Engineer: The target is a YozE SAM-like domain-containing protein from Mesorhizobium, possibly just one domain of it: MSPAYRSAAAWIDQALGHLAEAVEQMPDDRFLSEHQAAHDEPRSASVDMVATVFEREWWRRYPGGRDE

The starting binder is a nanobody: DVQLVESGGGLVQPGGSLRLSCAASGRTFNIIAMGWFRQAPGKEREFVVAIGKFGVTQDAVSLEGRFTISRDNAKNTVYLQINSLRPEDTAVYYCASLVGPSERRFRRPENYDYWGQGTLVTVSS

Backbone model:
């Protein structure tokens, strides 16, 4: 495995970690809007990576439900 | 306009394993999650496990990881693998689908839009 390949994989991991942190801090209104929007996007590897981050946060925020 | 059909229930011995299936048909493109619930005699329907459109799973902590959900996207089918069966697992098992919008509580049965007819699992005592 080349050094360049390992560096790119590490960068992607870091970027996804930063995205997860940002998503965790989103206000609920924005989070729910963005989570729903992920279901409207055409599927691709990058869309799936982003949508998975939102789906994990969805499970975290609403495990037993949320009263409004 | 989503139809769900469960299968795979039956009589099993304690310590055994069982795999349930839930085939979805109809307008499935809006499903954001699929879940399994169960209802034992005299009890309320309770959450077992769910899987999101993008493959992230969530299970009930009290079930100690004995229940595993998986999905075959090509067949629009989810599976429930039940291991280390105990008599208290005896129940009718229901498959349910949750369509948008995403603000719904996935553990609450009243938030699921479509339900199967259920499949009975009996664990002999």
């Amino acid at each position: 495995m080349s050094p360049a390949y390992r560096s790119a994989a590490a960068w992607i991991d870091q970027a996804l970690g930063h995205l997860a942190e940002a998503v965790e801090q989103m206000p609920d209104d924005r989070f729910l809007s963005e989570h729903q929007a992920a279901h409207d996007e055409p599927r691709s590897a990058s869309v799936d990576m982003v949508a998975t981050v939102f789906e994990r946060e969805w499970w975290r925020r609403y495990p037993g439900g949320r009263d409004e | 306009d989503v139809q769900l059909v469960e299968s795979g229930g039956g009589l099993v011995q304690p310590g055994g394993s069982l795999r349930l299936s839930c085939a979805a048909s109809g307008r499935t493109f809006n499903i954001i999650a699929m879940g399994w619930f169960r209802q034992a005699p005299g009890k309320e329907r309770e959450f077992v496990v769910a899987i999101g459109k993008f493959g992230v799973t969530q299970d009930a902590v009290s079930l100690e990881g004995r229940f595993t959900i998986s999905r075959d996207n090509a067949k629009n089918t989810v599976y429930l693998q039940i291991n280390s069966l105990r008599p208290e697992d005896t129940a009718v098992y229901y498959c349910a689908s949750l369509v948008g919008p995403s603000e719904r509580r996935f553990r609450r049965p009243e938030n699921y839009d479509y339900w199967g007819q259920g499949t009975l699992v009996t664990v002999s005592s």

How does it sit?

Analyst: All the structures and outcomes here are model predictions, plausible but never checked by measurement. Numbering runs sequentially along each chain, without an antibody scheme.

The binder lies across a largely helical surface. In CDR1, I32 and A33 cover the target's H39, W58 and W59. In CDR2, K53 through V56 make backbone hydrogen bonds to the target's E55, while Q58 rests on its W59. CDR3 reaches the target's L32 and H35 and the loop from Y62 to G64.

Engineer: Trial 1 is G52A+F54Y, in the binder's CDR2. G52 grazes the target's E55 and W59, while F54 lies against its H39, R43, A51 and E55. What happens?

Analyst: The modelled interaction gets much weaker, with no reliable placement for the binder. The added methyl or hydroxyl may crowd the loop around the target's E55, but either edit could be responsible. The starting design remains the baseline, the best so far, on which each trial builds.

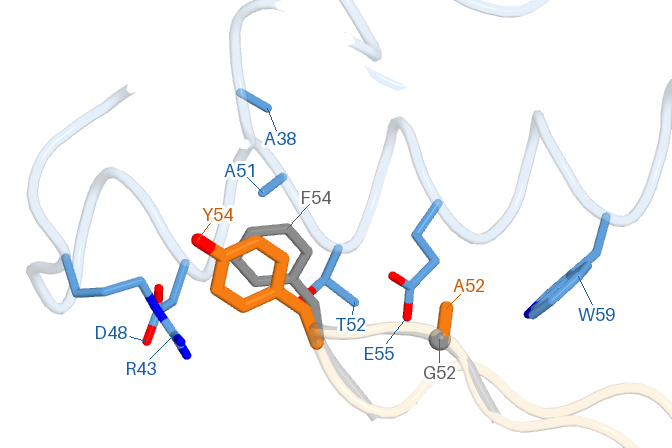
G52A+F54Y near target R43, E55 and W59, with old side chains gray, new ones orange and target residues blue. In every panel, a dashed line is a polar contact in that particular model; the discussion ignores those that don't recur across predictions.

Engineer: Trial 2 is Q58L alone. The binder's Q58 rests on the target's W59.

Analyst: It is predicted to be strongly deleterious, and the pose becomes uncertain. Leucine might seem a natural partner for tryptophan, but this position may prefer a long side chain with a polar tip.

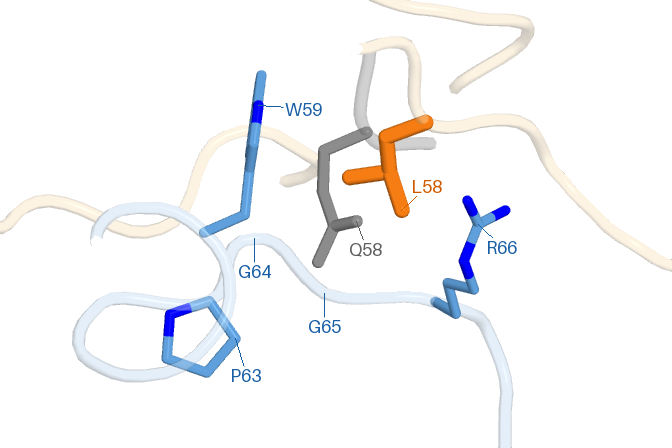
Q58L beside target W59, P63 and G64.

Engineer: What about A33M+F54K in trial 3? The binder's A33 sits on the target's W58 and W59, and F54 is the ring against H39 and R43.

Analyst: The pair is predicted to be deleterious, leaving no dependable pose. Methionine may be too large for alanine's place, or lysine may be repelled by the target's R43. The trial cannot separate them.

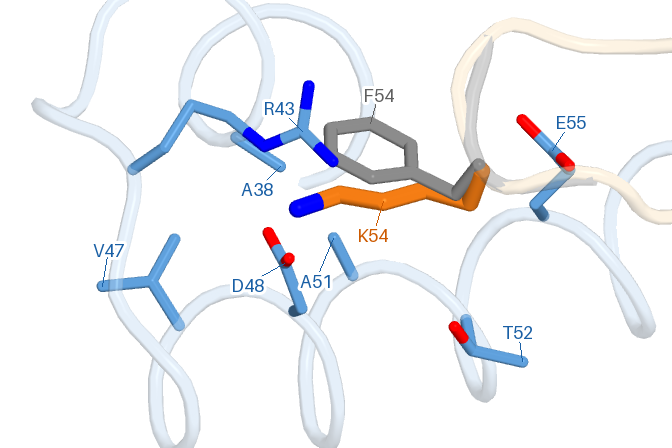
F54K near target R43, D48 and E55.

Engineer: Trial 4 is Q58R+E103R+F106Y. Q58 touches the target's W59; in CDR3, E103 touches its L32, and F106 its W59, Y62 and P63.

Analyst: The modelled interaction is about as strong as before, so the baseline stays. R58 and Y106 keep the old packing, and Y106 adds a backbone hydrogen bond with the target's Y62. R103 reaches Y62 too and forms a salt bridge with the target's D29, while the binder's R107 loses its hydrogen bond to P63. A new salt bridge evidently need not bring a net gain.

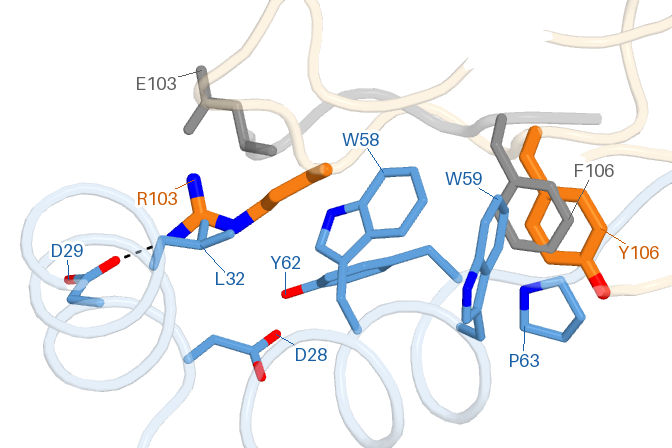
E103R and F106Y with target D29, L32, W59 and Y62.

Engineer: Trial 5 is I51F+V56I+R108A. The binder's I51 brushes the target's W59, and R108 its G64 and G65. V56 packs against E55, R56 and W59 and makes backbone hydrogen bonds there.

Analyst: Predicted binding weakens sharply, and the binder finds no settled position. Extra bulk in CDR2 could disturb its close fit, though removing the arginine may also matter.

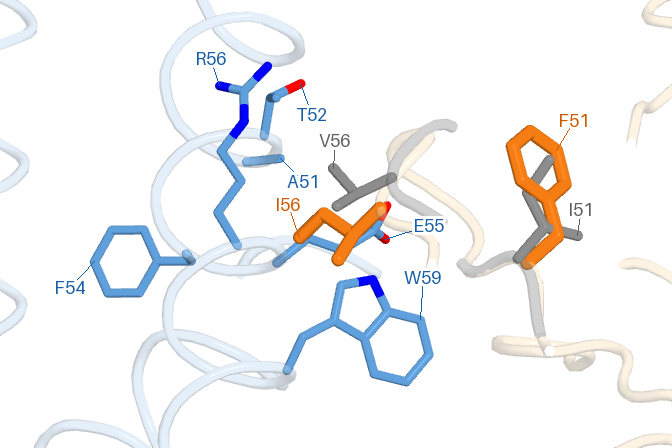
I51F and V56I near target E55, R56 and W59.

Engineer: And P101D+F106L, trial 6? P101 only skims the target's Q36, while F106 meets its W59, Y62 and P63.

Analyst: These CDR3 edits are predicted to be highly deleterious, with no trustworthy pose. Leucine lacks a flat face for those rings, and aspartate brings a charge that is costly to bury. Either is a plausible cause.

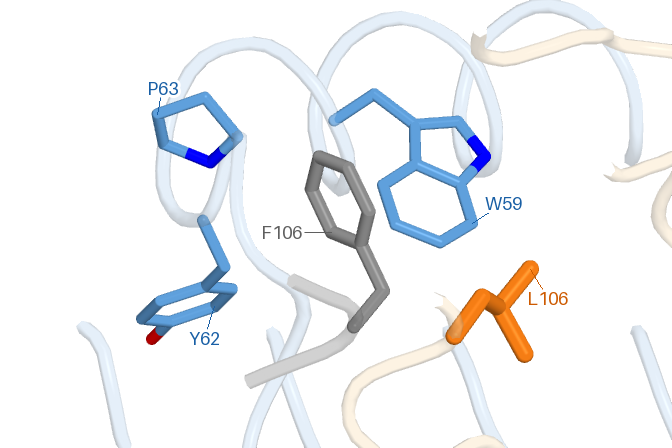
F106L beside target W59, Y62 and P63.

Engineer: Trial 7 is R105H. The binder's R105 lies on the target's G64.

Analyst: That one is predicted to be neutral and is not kept. Histidine holds the packing and adds a hydrogen bond to the G64 backbone, while the binder's A50 and P101 settle against the target's W59 and Q36. The long, charged arginine seems dispensable.

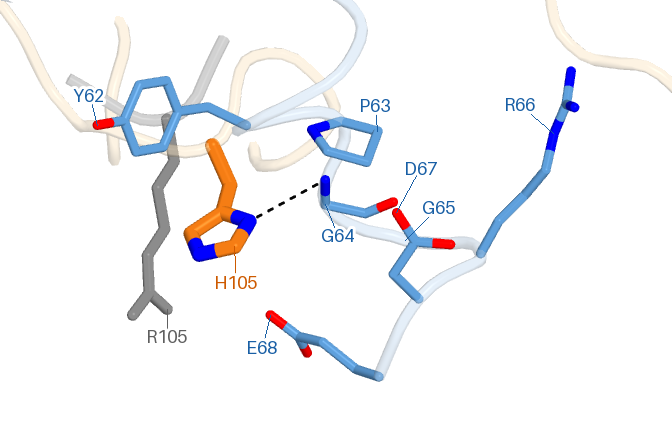
R105H along the target's loop around G64.

Engineer: Trial 8 combines A33M+Q58Y+E103W. The old residues touch the target's W58 and W59, its W59, and its L32, respectively.

Analyst: The modelled interaction becomes far weaker and the placement unreliable. Every replacement is bulkier, so crowding is a reasonable guess. A33M has now appeared in two unfavorable combinations, but never alone.

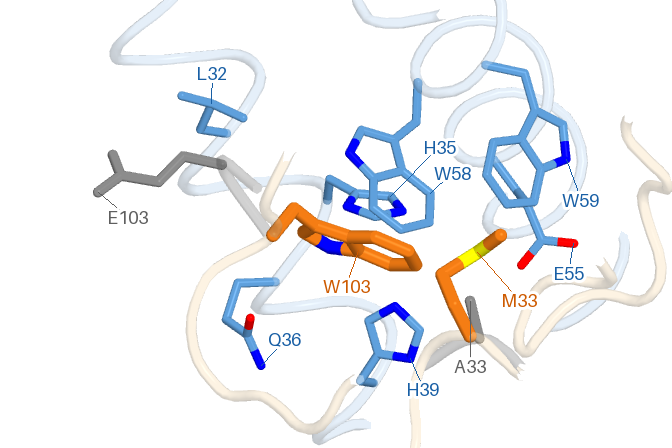
A33M and E103W near target L32, W58 and W59.

Engineer: How does E103S+R105P fare in trial 9? E103 contacts the target's L32, and R105 its G64.

Analyst: It is predicted to be beneficial and becomes the baseline. S103 touches the target's L32 and Y62, and P105 stays on G64. The binder's I31 gains a backbone hydrogen bond to H39, I32 reaches H35, and A50 meets W59. In exchange, A33 leaves the target's W58, and R107 loses a hydrogen bond to P63. Proline may stiffen CDR3, and serine removes a negative charge facing an acidic target, but neither edit can take the credit alone.

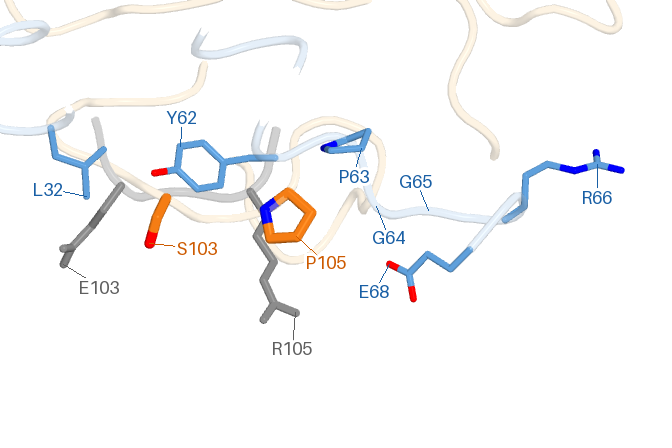
E103S+R105P with target L32, Y62 and G64.

Engineer: Trial 10 is F29I, in CDR1. The binder's F29 has only a glancing contact with the target's H39.

Analyst: The edit is predicted to be severely deleterious, with no well-defined pose. The contacts don't explain this. Perhaps a ring here supports the shape of CDR1.

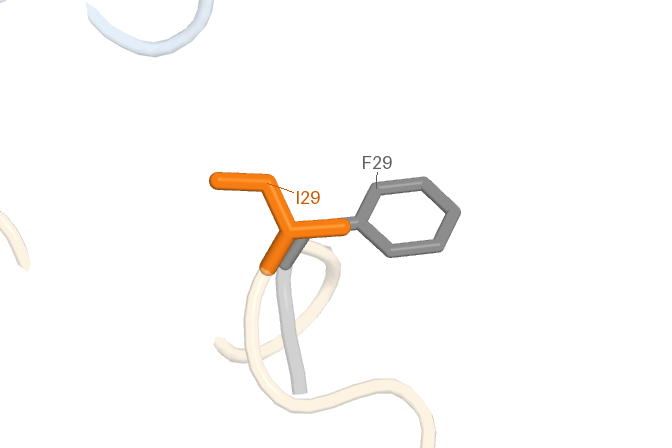
F29I, with no target residue close enough to be drawn.

Engineer: Trial 11 is F54A. In this baseline, the binder's F54 covers the target's H39, R43, D48, A51 and E55.

Analyst: The modelled interaction gets weaker. Alanine retains A51, E55 and the backbone hydrogen bond, but cannot reach H39, R43 or D48. Since this edit stands alone, it suggests that the ring's broad coverage contributes beyond what the backbone provides.

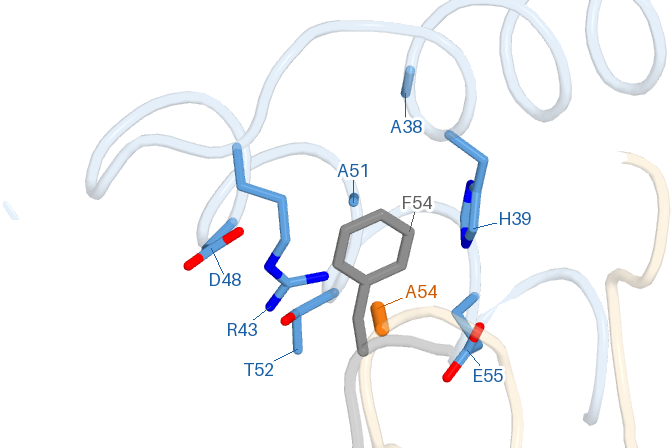
F54A near target H39, R43, D48, A51 and E55.

Engineer: Trial 12 pairs N30E+F106Y. N30 grazes the target's H39. F106 now packs against its W58, W59, Y62 and P63, with backbone hydrogen bonds to Y62 and P63.

Analyst: Together they are predicted to be very deleterious, and the pose is in doubt. F106Y was part of a neutral trial, which casts suspicion on the new negative charge in CDR1. However, CDR3 has changed since then, so tyrosine could also fit differently.

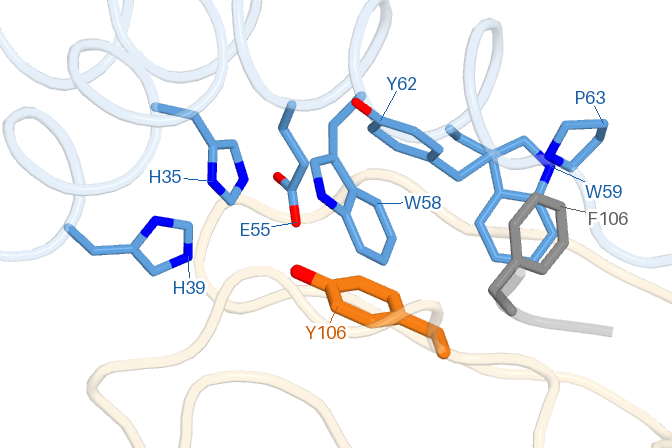
F106Y among target W58, W59, Y62 and P63.

Engineer: What does A50S+R108N do in trial 13? The binder's A50 touches the target's W59, and R108 now forms a salt bridge with its E68.

Analyst: It greatly weakens the modelled interaction, and no convincing pose emerges. Asparagine cannot keep the charge pairing, and serine puts a hydroxyl against a tryptophan. Either or both may be costly.

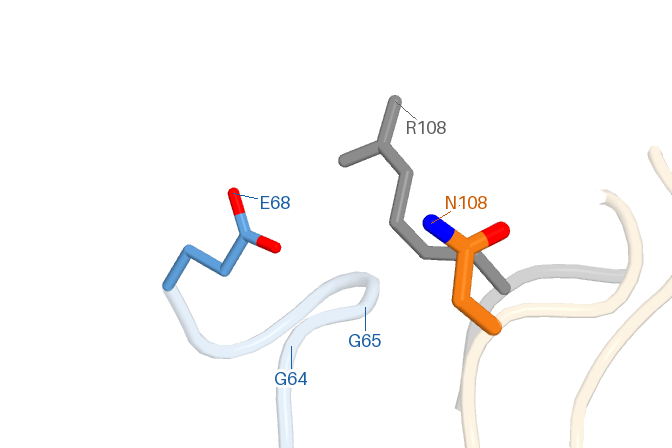
R108N near target G64, G65 and E68.

Engineer: Trial 14 is P101S. The binder's P101 now rests against the target's Q36.

Analyst: The modelled interaction gets stronger, and this becomes the baseline. S101 packs against the target's H35 and Q36, hydrogen bonds to H35, and makes a backbone hydrogen bond to Q36. Serine offers a hydroxyl and a backbone NH, both of which proline lacks. That likely outweighs the loss of S103's contact with the target's L32 and F106's with W58.

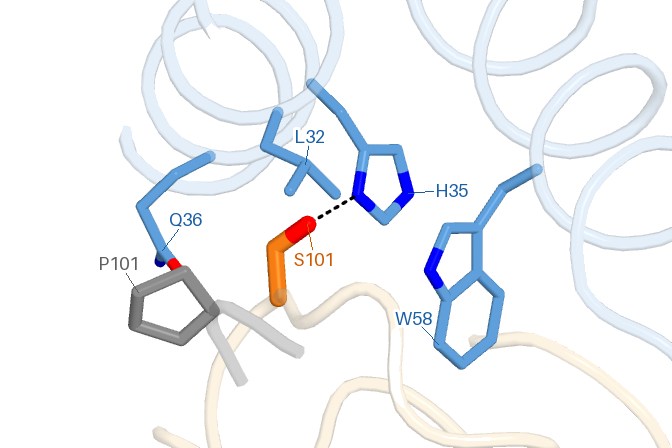
P101S beside target H35 and Q36.

Engineer: Trial 15 is F106W. The binder's F106 lies against the target's W59, Y62 and P63, with a backbone hydrogen bond to Y62.

Analyst: It is predicted to be strongly deleterious, leaving the binder without a credible placement. The larger ring may not fit the loop as it is currently arranged.

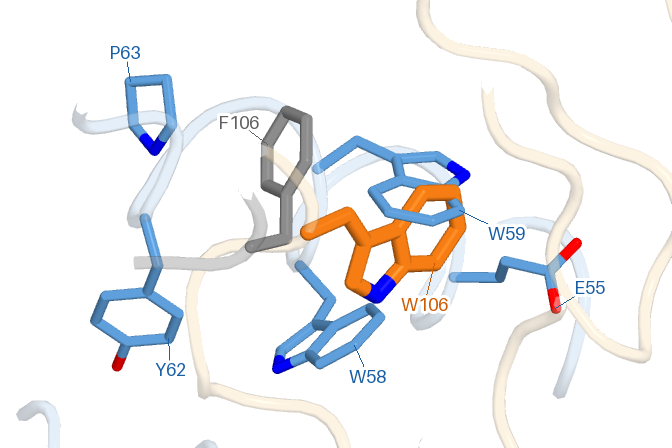
F106W near target W58, W59, Y62 and P63.

Engineer: Trial 16 is L98I+F106W+Y112W, all in CDR3. L98 touches the target's W58, F106 has the contacts just described, and Y112 makes no lasting contact with the target.

Analyst: This combination is predicted to be beneficial and is carried forward. I98 stays on the target's W58. W106 packs against W58, W59, Y62 and P63 and hydrogen bonds to the backbone at W59 and Y62. W112 still has no steady contact.

Because F106W alone was unfavorable on the same baseline, it apparently needs one or both companions. They may reshape CDR3 so that the larger ring fits.

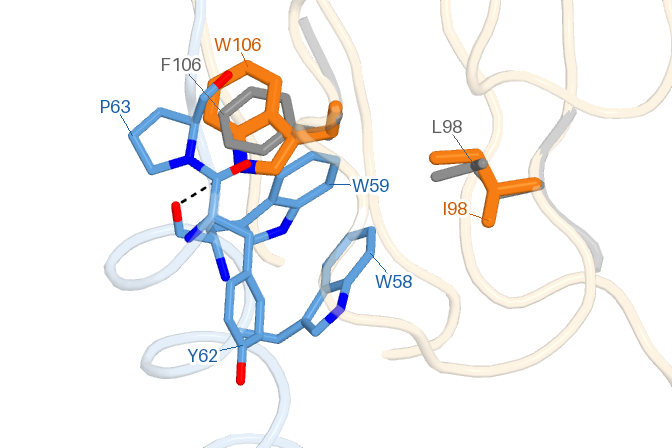
L98I and F106W with target W58, W59, Y62 and P63.

Engineer: Trial 17 is F54N+Q58V. The binder's F54 still spans the target's H39, R43, D48, A51 and E55, and Q58 lies on W59.

Analyst: The modelled interaction is much weaker, with an unresolved pose. Losing the ring and shortening the glutamine could both hurt, in line with F54A and Q58L individually.

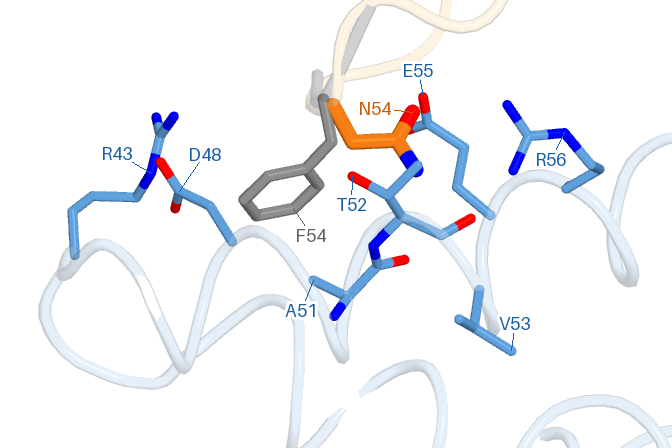
F54N near target R43, D48 and E55.

Engineer: And G55F, trial 18? The binder's G55 makes a backbone hydrogen bond to the target's E55.

Analyst: The prediction is heavily deleterious, and no pose is dependable. Glycine permits tight turns and takes little room, so phenylalanine probably distorts the loop or collides with its surroundings.

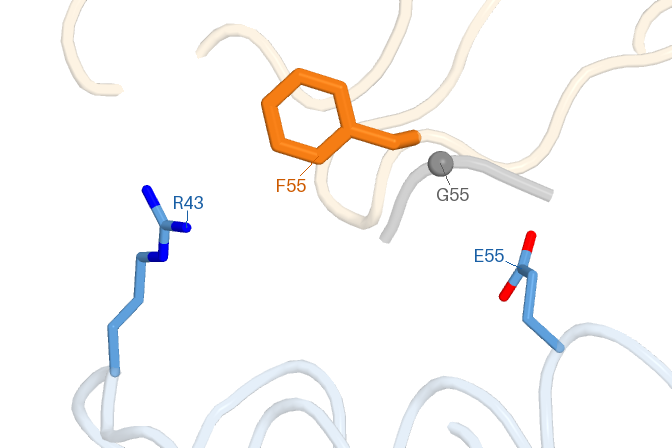
G55F near target R43 and E55.

Engineer: Trial 19 is F29H+I31L+A50G. F29 brushes the target's H39, I31 makes a backbone hydrogen bond to it, and A50 touches the target's W59.

Analyst: The set is predicted to be neutral, so the baseline stands. H29 still brushes H39, L31 keeps the hydrogen bond, and G50 only skims W59. Histidine may preserve a ring's role that isoleucine could not, though the accompanying edits blur that comparison.

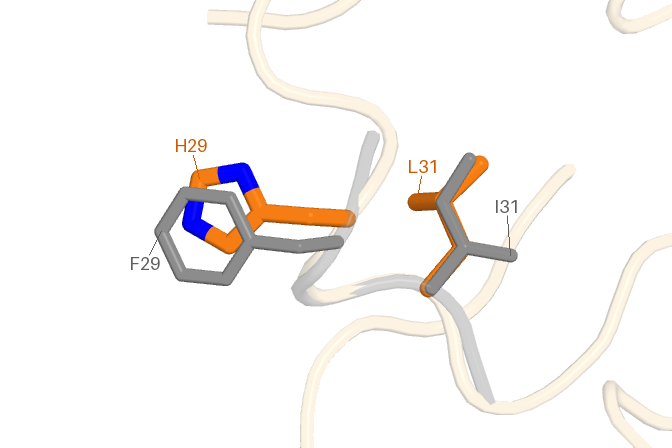
F29H and I31L, with no target residue close enough to be drawn.

Engineer: Which design comes out best overall?

Analyst: The one from trial 16, carrying L98I+P101S+E103S+R105P+F106W+Y112W, all in CDR3. Its modelled interaction is far stronger than the starting design's, and its interface is predicted with confidence.

Its sequence is: DVQLVESGGGLVQPGGSLRLSCAASGRTFNIIAMGWFRQAPGKEREFVVAIGKFGVTQDAVSLEGRFTISRDNAKNTVYLQINSLRPEDTAVYYCASIVGSSSRPWRRPENWDYWGQGTLVTVSS

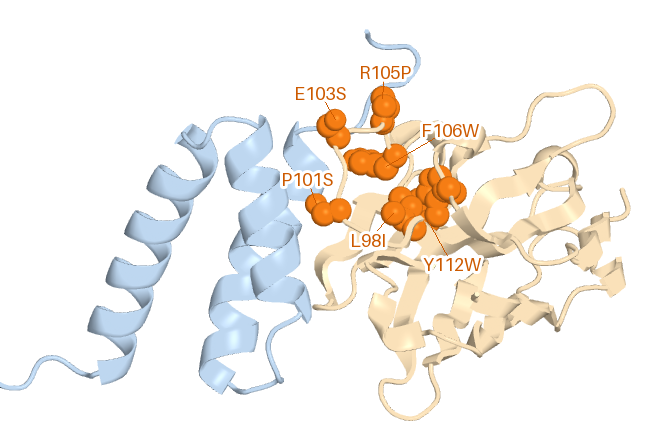
The whole final complex, with the target pale blue, the binder pale orange and side chains that differ from the start as orange spheres.

Engineer: So what does this target want from a binder?

Analyst: The predictions favor keeping CDR2 fitted around the target's E55: backbone hydrogen bonds from binder positions 53 to 56, phenylalanine at 54 reaching toward H39 and R43, and glycine at 55. The target's W58 and W59 are covered by compact nonpolar residues, the binder's I32, A33, V56 and I98, with the longer, polar Q58 alongside.

In CDR3, they favor serine at 101 for hydrogen bonding to the target's H35 and Q36, and serine at 103 together with proline at 105. An aromatic ring at 106 suits the target's W58, W59, Y62 and P63, but tryptophan is favored only in the company of L98I+Y112W.

They argue against trimming F54, adding bulk at G55, or putting leucine at 58 or isoleucine at 29. Enlarging A33 and removing R108 are also suspect, although those edits only appear in combinations.